Researcher: The target is the RsaL-like HTH domain-containing protein from Betaproteobacteria.

Target sequence: MGQAQQITQQDALAPDVLRTFRKKQRESQSRFWSRFGVTQSRGSRFEMGTEMPPTVAILIKLYFAGVITDRDLGGIHWQVIQGD

Starting nanobody, numbered sequentially along its chain: EVQLVESGGGLVQPGGSLTLSCAASGFTFMTYRMAWYRQAPGKKRELVAGISMILTITYMDSVKGRFTISRDNAKNSVYLQMNSLRAEDTAVYYCARMEPGQAVREENFDSWGQGTLVTVSS

This is the structural model for those sequences.
């Protein structure tokens, strides 16, 4: 087969990369993970390697691909933050 | 100091191949989105390919199936393998970086290399 299939994007998610990015931005786990609708405690477990639900993984992939932005997520954040 | 240094450009015949490299220094490479842009004479600079820190890849339509972007975080490098080159691929190719959380637009890339020239002609 000629063109290699893209390796599944879940295989490319690296908890250490996400943790490094969050720390570079000087963000708490609560602030970082809330943009994806994730509580601090769940985010901490994801950073330690717990498998993310597909919905969270999709959001993260779209965010880092530049398809959705912080501005896009800002309107959704207030609903999640109040429910947390 | 942030530096992006492209290499690997040259003269090649149609149907040929080239590999471009971009060596990065002065920043935490693994946390940035990287991209290749190109600019042909008299034309606007256009996005060729991008690769996120979590290896999500995008290509412009005209290069899909012919070009492959990759990155090596251990070497602080991003690559563009160009196959089946055509005359319309002639351009100066630029490596650029962008912080995540922004739309992929030229103005949101905050550092650029000097470019490497690719010429495709018989």
């Amino acid at each position: 087969m000629g063109q290699a299939q893209q390796i599944t994007q879940q295989d490319a998610l690296a908890p250490d990369v996400l943790r490094t990015f969050r720390k570079k931005q000087r963000e708490s786990q609560s602030r970082f993970w809330s943009r994806f609708g994730v509580t601090q405690s769940r985010g901490s477990r994801f950073e330690m390697g717990t498998e993310m639900p597909p919905t969270v993984a999709i959001l993260i992939k779209l965010y880092f691909a530049g398809v959705i932005t912080d501005r896009d997520l800002g309107g959704i954040h207030w609903q999640v933050i109040q429910g947390d | 100091e942030v530096q992006l240094v492209e290499s690997g450009g040259g003269l090649v015949q149609p149907g040929g191949s080239l590999t471009l490299s971009c060596a990065a220094s002065g920043f935490t490479f693994m946390t940035y989105r990287m991209a290749w842009y190109r600019q042909a004479p008299g034309k606007k600079r256009e996005l060729v390919a991008g690769i996120s820190m979590i290896l999500t890849i995008t290509y412009m339509d005209s290069v899909k199936g012919r070009f492959t972007i990759s990155r090596d975080n251990a070497k602080n490098s991003v690559y563009l393998q160009m196959n089946s080159l055509r005359a319309e691929d002639t351009a100066v190719y630029y490596c650029a970086r962008m912080e995540p959380g922004q739309a992929v637009r030229e103005e949101n890339f905050d550092s650029w290399g000097q470019g490497t020239l690719v010429t495709v002609s018989s």

Modeller: The structures and binding effects discussed here are all inferred by computation, not measured.

Researcher: How does Ser52Tyr, in CDR2, alter the way the binder recognises the target?

Modeller: Predicted recognition worsens. Ser52 rests against the target's Phe64, and with tyrosine there the binder cannot be placed reliably. The ring may need more room than this spot offers. The starting design remains our reference, the best so far.

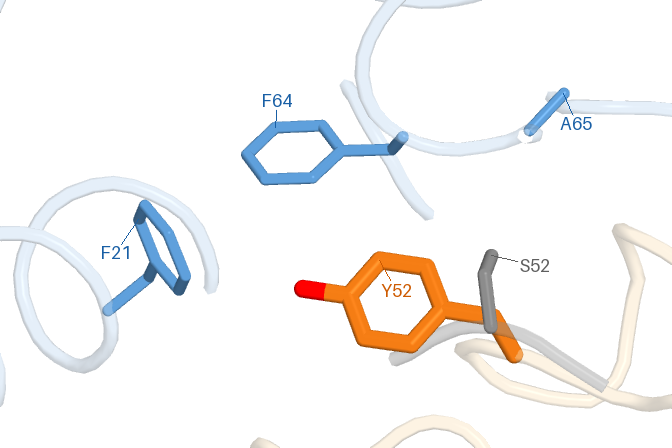
Ser52Tyr is shown with the old side chain in gray, the new one in orange, and target residues Phe21, Phe64 and Ala65 in blue. Dashes in these pictures mark polar contacts in a single prediction; a bond that most other predictions lack is treated as absent in the text.

Researcher: Could Leu55Arg, in the same loop, give the binder a tighter hold?

Modeller: No, the modelled hold stays similar. Neither side chain keeps a consistent contact with the target, which may be why a charge is tolerated. The binder's Val104 loses its contact with target Gly66 at no apparent cost. The mutation is not kept.

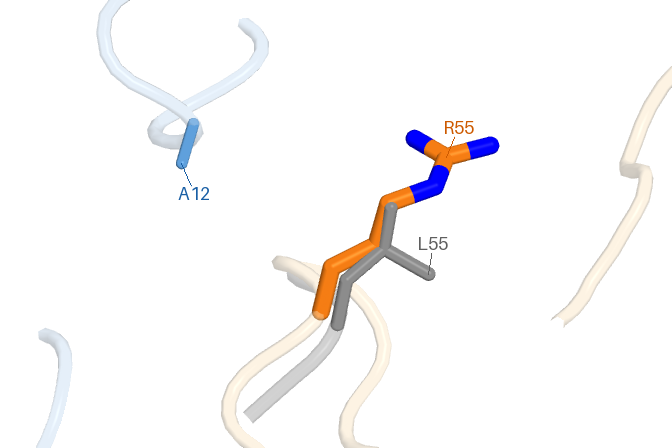
Leu55Arg is shown with target residue Ala12.

Researcher: What does Met53Leu, also in CDR2, do to affinity?

Modeller: It raises the predicted affinity, and this variant becomes the reference. Both side chains lie against the target's Val17, Phe21 and Phe64, so the contacts alone don't explain the gain. Leucine is less flexible and may settle into this hydrophobic patch with less loss of freedom.

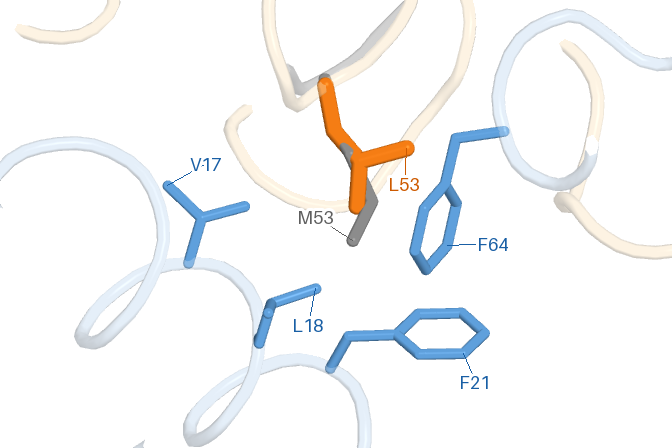
Met53Leu is shown with target residues Val17, Leu18, Phe21 and Phe64.

Researcher: Will the target be bound less tightly after Ser52Phe?

Modeller: Yes, far less tightly in the prediction. Serine's contact with target Phe64 gives way to a complex with no dependable arrangement. Since tyrosine also fares poorly, the likely problem is the aromatic bulk they share. Ser52 stays.

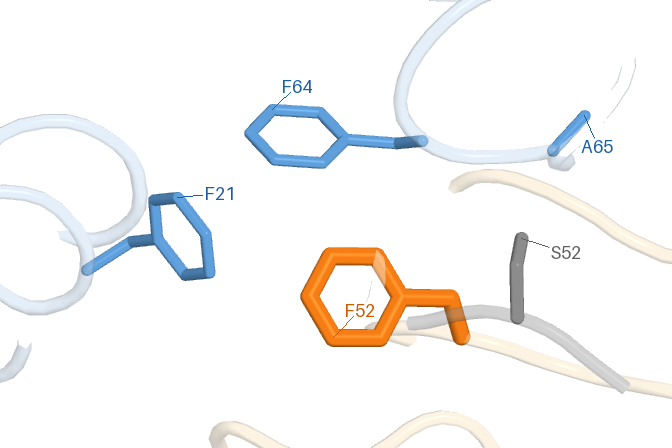
Ser52Phe is shown with target residues Phe21, Phe64 and Ala65.

Researcher: Suppose Ile54Val were introduced into CDR2. What would happen to binding?

Modeller: It is predicted to improve, and the reference now takes Val54 alongside Leu53. Isoleucine touches the target's Ile60, Lys61 and Phe64; valine keeps Lys61 and Phe64 but meets Leu13 in place of Ile60. Being a carbon smaller, it may fit better between these helical residues. The gain comes even though the binder's Arg33 loses its hydrogen bond to the backbone of target Phe64.

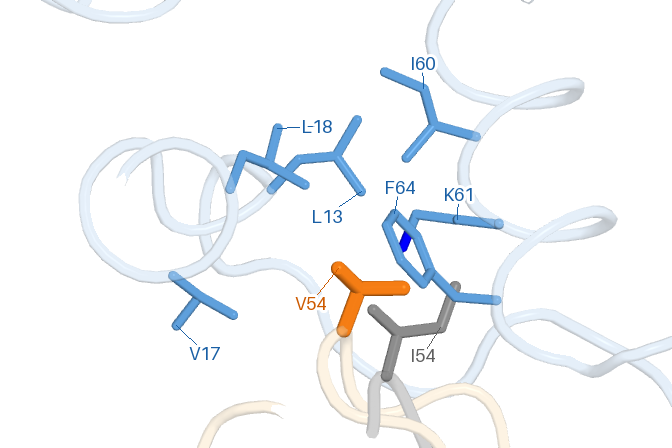
Ile54Val is shown with target residues Leu13, Ile60, Lys61 and Phe64.

Researcher: How does Thr56Ile, further along CDR2, alter recognition?

Modeller: Computed recognition worsens sharply, so Thr56 stays. Threonine sits against target Ala65, while isoleucine touches Lys61 as well. That added contact doesn't explain the loss. Perhaps the position suits a short, polar side chain better than a larger, oily one.

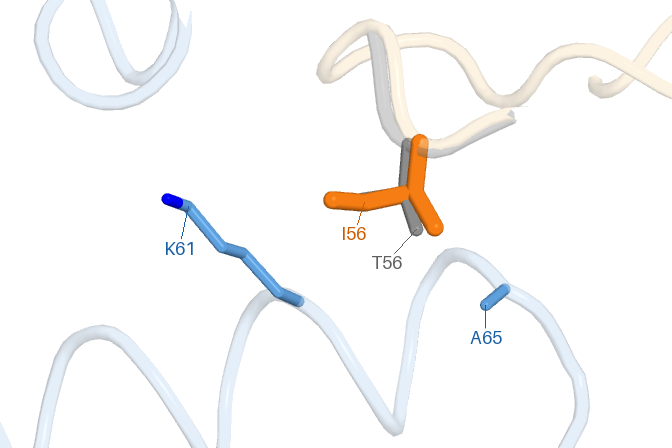
Thr56Ile is shown with target residues Lys61 and Ala65.

Researcher: Could Gln102Leu, in CDR3, tighten the hold?

Modeller: No, a looser hold is predicted, and glutamine stays. Either residue only grazes Gly66 and Thr69 in a target loop, and the binder's Val104 gains a contact with Gly66. These contacts offer no clear cause, though leucine may be less comfortable than glutamine if the position is exposed to water.

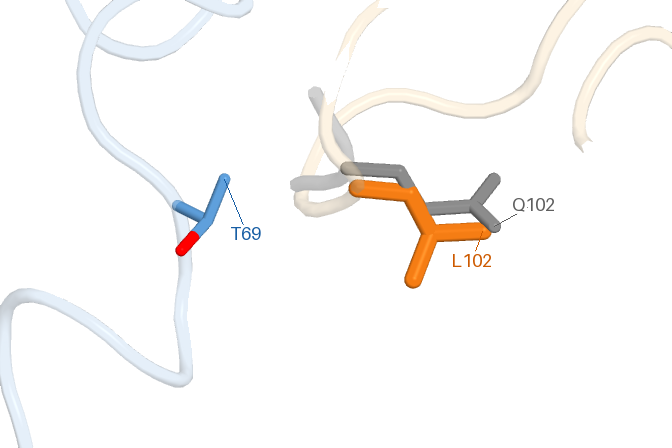
Gln102Leu is shown with target residue Thr69.

Researcher: What does Leu53Tyr do to the binder's affinity?

Modeller: It greatly lowers the expected affinity, so leucine remains. Leu53 nestles against the target's Val17, Phe21 and Phe64, whereas the tyrosine variant has no trustworthy placement. A patch that accepts methionine and leucine may not accommodate a broad, rigid ring with a polar tip.

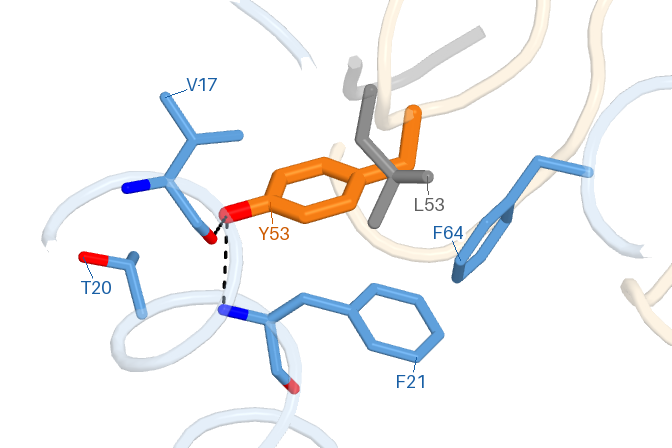
Leu53Tyr is shown with target residues Val17, Thr20, Phe21 and Phe64.

Researcher: Will the target be held less tightly after Pro100Val in CDR3?

Modeller: Yes, less tightly as modelled, and proline stays. Valine keeps proline's contacts with target Phe21 and Phe64 and adds Tyr63. In CDR1, Thr28 comes to rest on target Lys24, but Thr31 loses both its hydrogen bond to that lysine and its contact with target Thr20. Proline's ring restricts the backbone, so it may hold CDR3 in a shape that also seats CDR1 well.

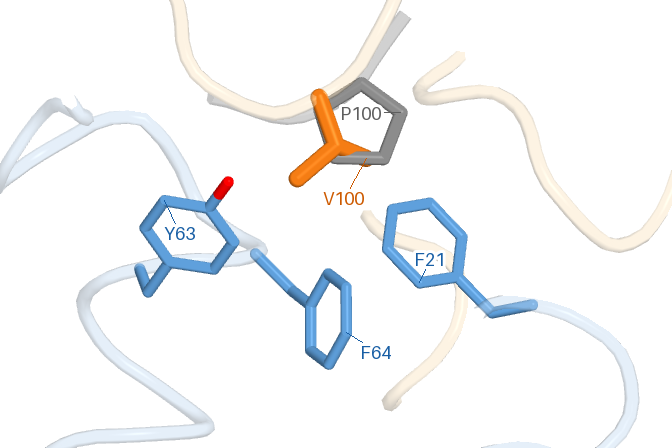
Pro100Val is shown with target residues Phe21, Tyr63 and Phe64.

Researcher: Suppose the binder carried Gly101Asn, next door. What would happen?

Modeller: Binding is expected to weaken, so the reference is unchanged. Glycine's backbone forms a hydrogen bond with the backbone of target Asp70. Asparagine gives that up and leans on the target's Phe21 and Tyr63, while the binder's Glu99 gains a salt bridge to target Lys24. The new interactions apparently don't repay the loss of the backbone pairing.

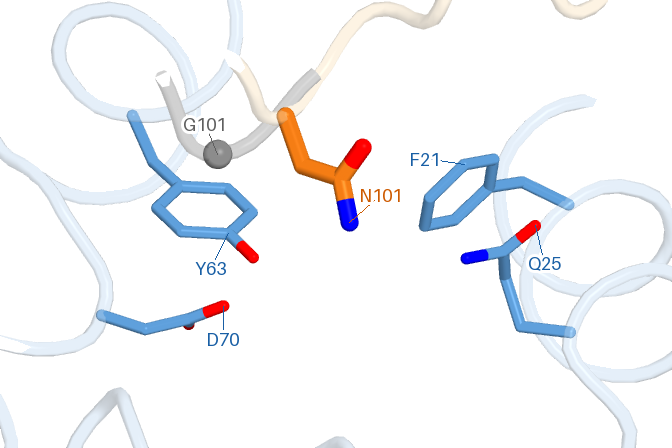
Gly101Asn is shown with target residues Phe21, Gln25, Tyr63 and Asp70.

Researcher: How does Gly101Ile alter recognition?

Modeller: Predicted recognition becomes much worse. The bond to target Asp70 disappears, isoleucine finds no lasting contact, and the binder shifts. Its Tyr32 gains a hydrogen bond to target Lys24, but Thr31 no longer lies against that lysine, nor Arg33 against target Ala65. Together with asparagine, this suggests that the backbone pairing depends on glycine's small size or conformational freedom. Gly101 stays.

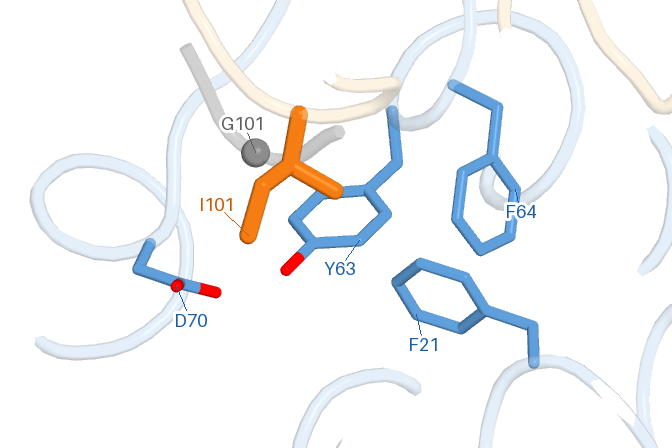
Gly101Ile is shown with target residues Phe21, Tyr63, Phe64 and Asp70.

Researcher: Could Arg33Tyr, in CDR1, give a tighter hold?

Modeller: Yes, the computed hold is tighter, and Tyr33 joins Leu53 and Val54 in the reference. Arginine touches target Ala65 and donates a hydrogen bond to its backbone; tyrosine keeps only the packing. A flat, uncharged ring may cover this small nonpolar residue more cheaply than a flexible, charged chain, though the contacts don't establish that.

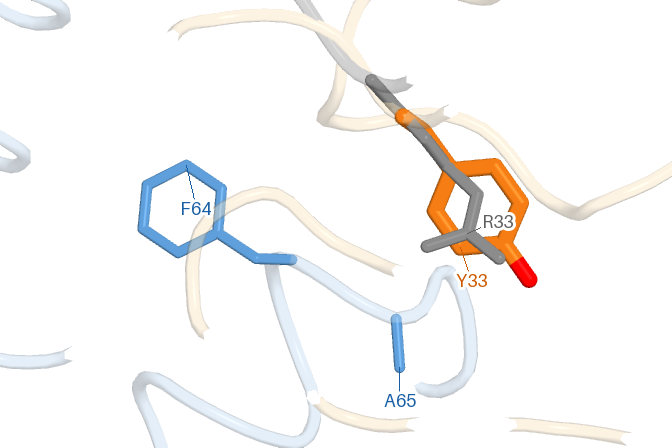
Arg33Tyr is shown with target residues Phe64 and Ala65.

Researcher: What does Thr56Arg do to affinity?

Modeller: It lowers the modelled affinity a great deal and is not kept. Arginine still touches target Ala65, but the binder moves, and its Val54 loses a contact with target Ala12 that the current reference has. As with isoleucine, size may be the trouble, and a positive charge near target Lys61 could add to it.

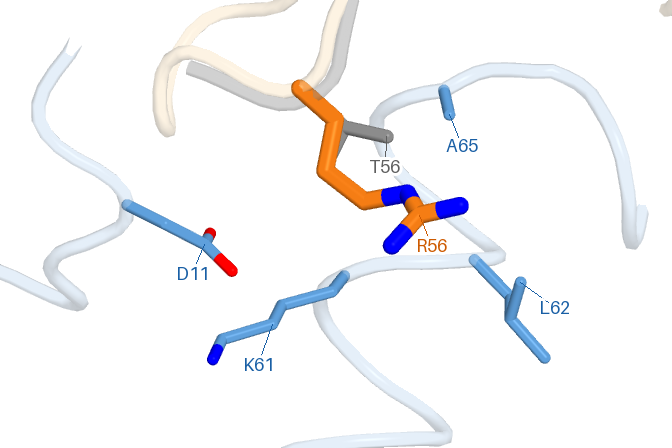
Thr56Arg is shown with target residues Asp11, Lys61, Leu62 and Ala65.

Researcher: With Tyr33 now in place, will the target be bound less tightly after Leu53Tyr?

Modeller: Yes, the prediction is again for much weaker binding. Leucine's fit against target Val17, Phe21 and Phe64 is replaced by an uncertain binding arrangement. The change in CDR1 does not seem to make room for a ring here, so Leu53 stays.

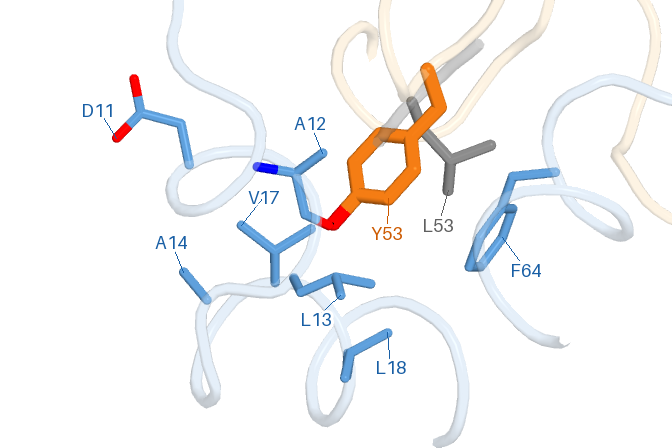
Leu53Tyr is shown with target residues Leu13, Val17, Leu18 and Phe64.

Researcher: Suppose Thr28Glu were introduced into CDR1. What would happen to binding?

Modeller: Little change is predicted, and the reference stands. Threonine only brushes the target's Thr20 and Lys24. Glutamate rests on Thr20 without forming a salt bridge to the lysine, and the binder's Val54 loses touch with target Ala12. These changes may offset each other, or simply matter little.

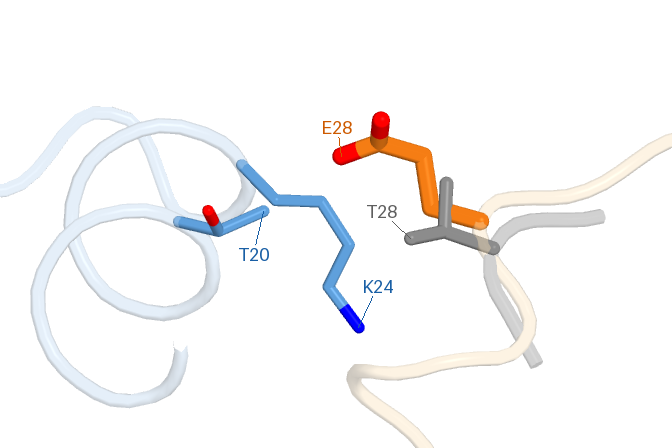
Thr28Glu is shown with target residues Thr20 and Lys24.

Researcher: How does Thr56Asn alter the way the binder recognises the target?

Modeller: Modelled recognition worsens, so threonine stays. The contact moves from target Ala65 to Lys61, and the binder's Val54 again parts from target Ala12. Polarity alone is evidently not enough. Isoleucine, arginine and asparagine all reach further than threonine, which suggests that its short shape matters.

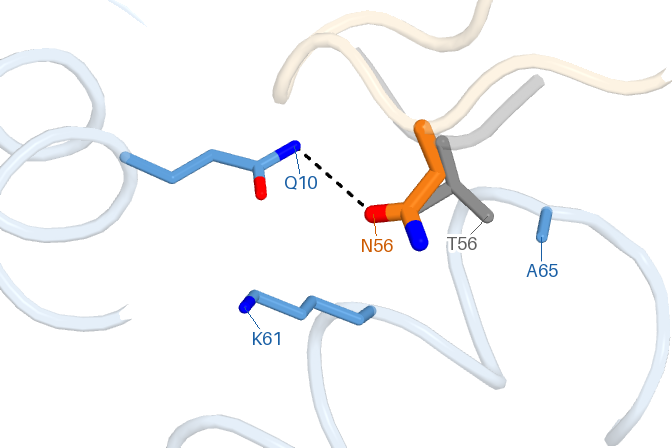
Thr56Asn is shown with target residues Gln10, Lys61 and Ala65.

Researcher: Could Tyr32Glu, in CDR1, strengthen the hold?

Modeller: No, the predicted hold is looser, and tyrosine stays. Tyr32 makes only glancing contact with target Lys24, whereas glutamate forms a salt bridge with it. However, the binder's Thr31 loses its packing against that lysine, and Val54 its contact with target Ala12. Charged groups must shed water to pair, so the bridge may be worth less than the packing lost.

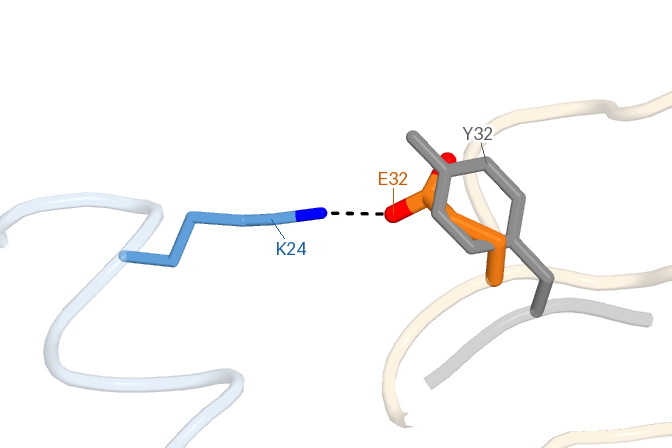
Tyr32Glu is shown with target residue Lys24.

Researcher: What does Thr31Met, beside it, do to affinity?

Modeller: It lowers the computed affinity steeply and is not kept. Threonine fits against the target's Thr20, Phe21 and Lys24 and forms a hydrogen bond with the lysine. Methionine keeps only Thr20 and Phe21. The binder's Leu53 also loses target Val17, and Val54 loses target Ala12, so the longer side chain may disturb the seating of CDR2 as well.

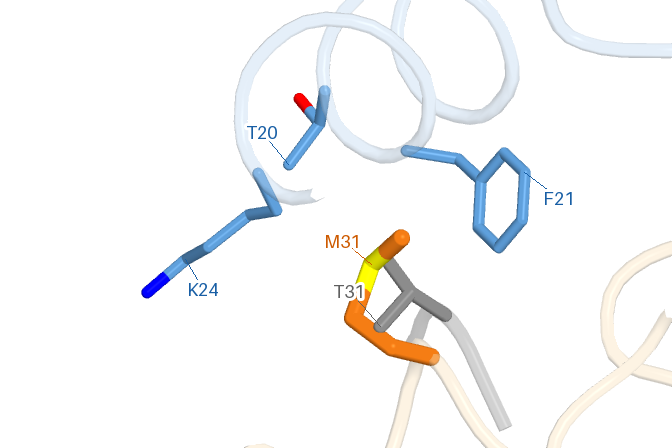
Thr31Met is shown with target residues Thr20, Phe21 and Lys24.

Researcher: Which design comes out best overall?

Modeller: The one carrying Arg33Tyr, Met53Leu and Ile54Val. It is predicted to bind far better than the start, and its interface is modelled with confidence.

Its sequence is: EVQLVESGGGLVQPGGSLTLSCAASGFTFMTYYMAWYRQAPGKKRELVAGISLVLTITYMDSVKGRFTISRDNAKNSVYLQMNSLRAEDTAVYYCARMEPGQAVREENFDSWGQGTLVTVSS

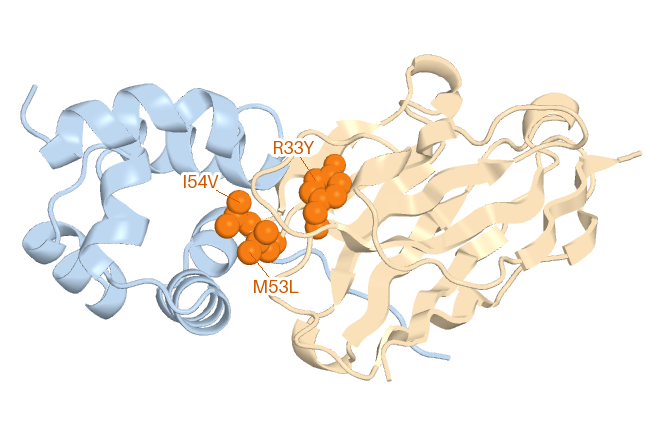
The whole final complex is shown with the target in pale blue, the binder in pale orange and the side chains that differ from the start as orange spheres.

Researcher: What does this target want from a binder?

Modeller: The predictions favor compact, nonpolar side chains against the helical surface around the target's Val17, Phe21 and Phe64. The binder's Leu53 covers that patch, with Pro100 against the phenylalanines and Val54 reaching target Ala12, Leu13, Lys61 and Phe64. Beside them, Tyr33 and a short Thr56 are favored against target Ala65. The binder's Met30 lies on target Val17 and Thr20, though no variant tests it.

They also favor small residues where the fit appears close: Ser52 against target Phe64, Thr31 hydrogen-bonded to target Lys24, and Gly101 paired with the backbone of target Asp70. Binder positions 28 and 55 each tolerate the charged residue tried, without benefit.

They argue against aromatic rings at binder positions 52 and 53, longer side chains at 31 and 56, replacing Pro100 or Gly101, leucine at 102 and glutamate at 32. On this surface, they favor preserving close packing and the hydrogen bonds of Thr31 and Gly101 over adding a contact or salt bridge at their expense.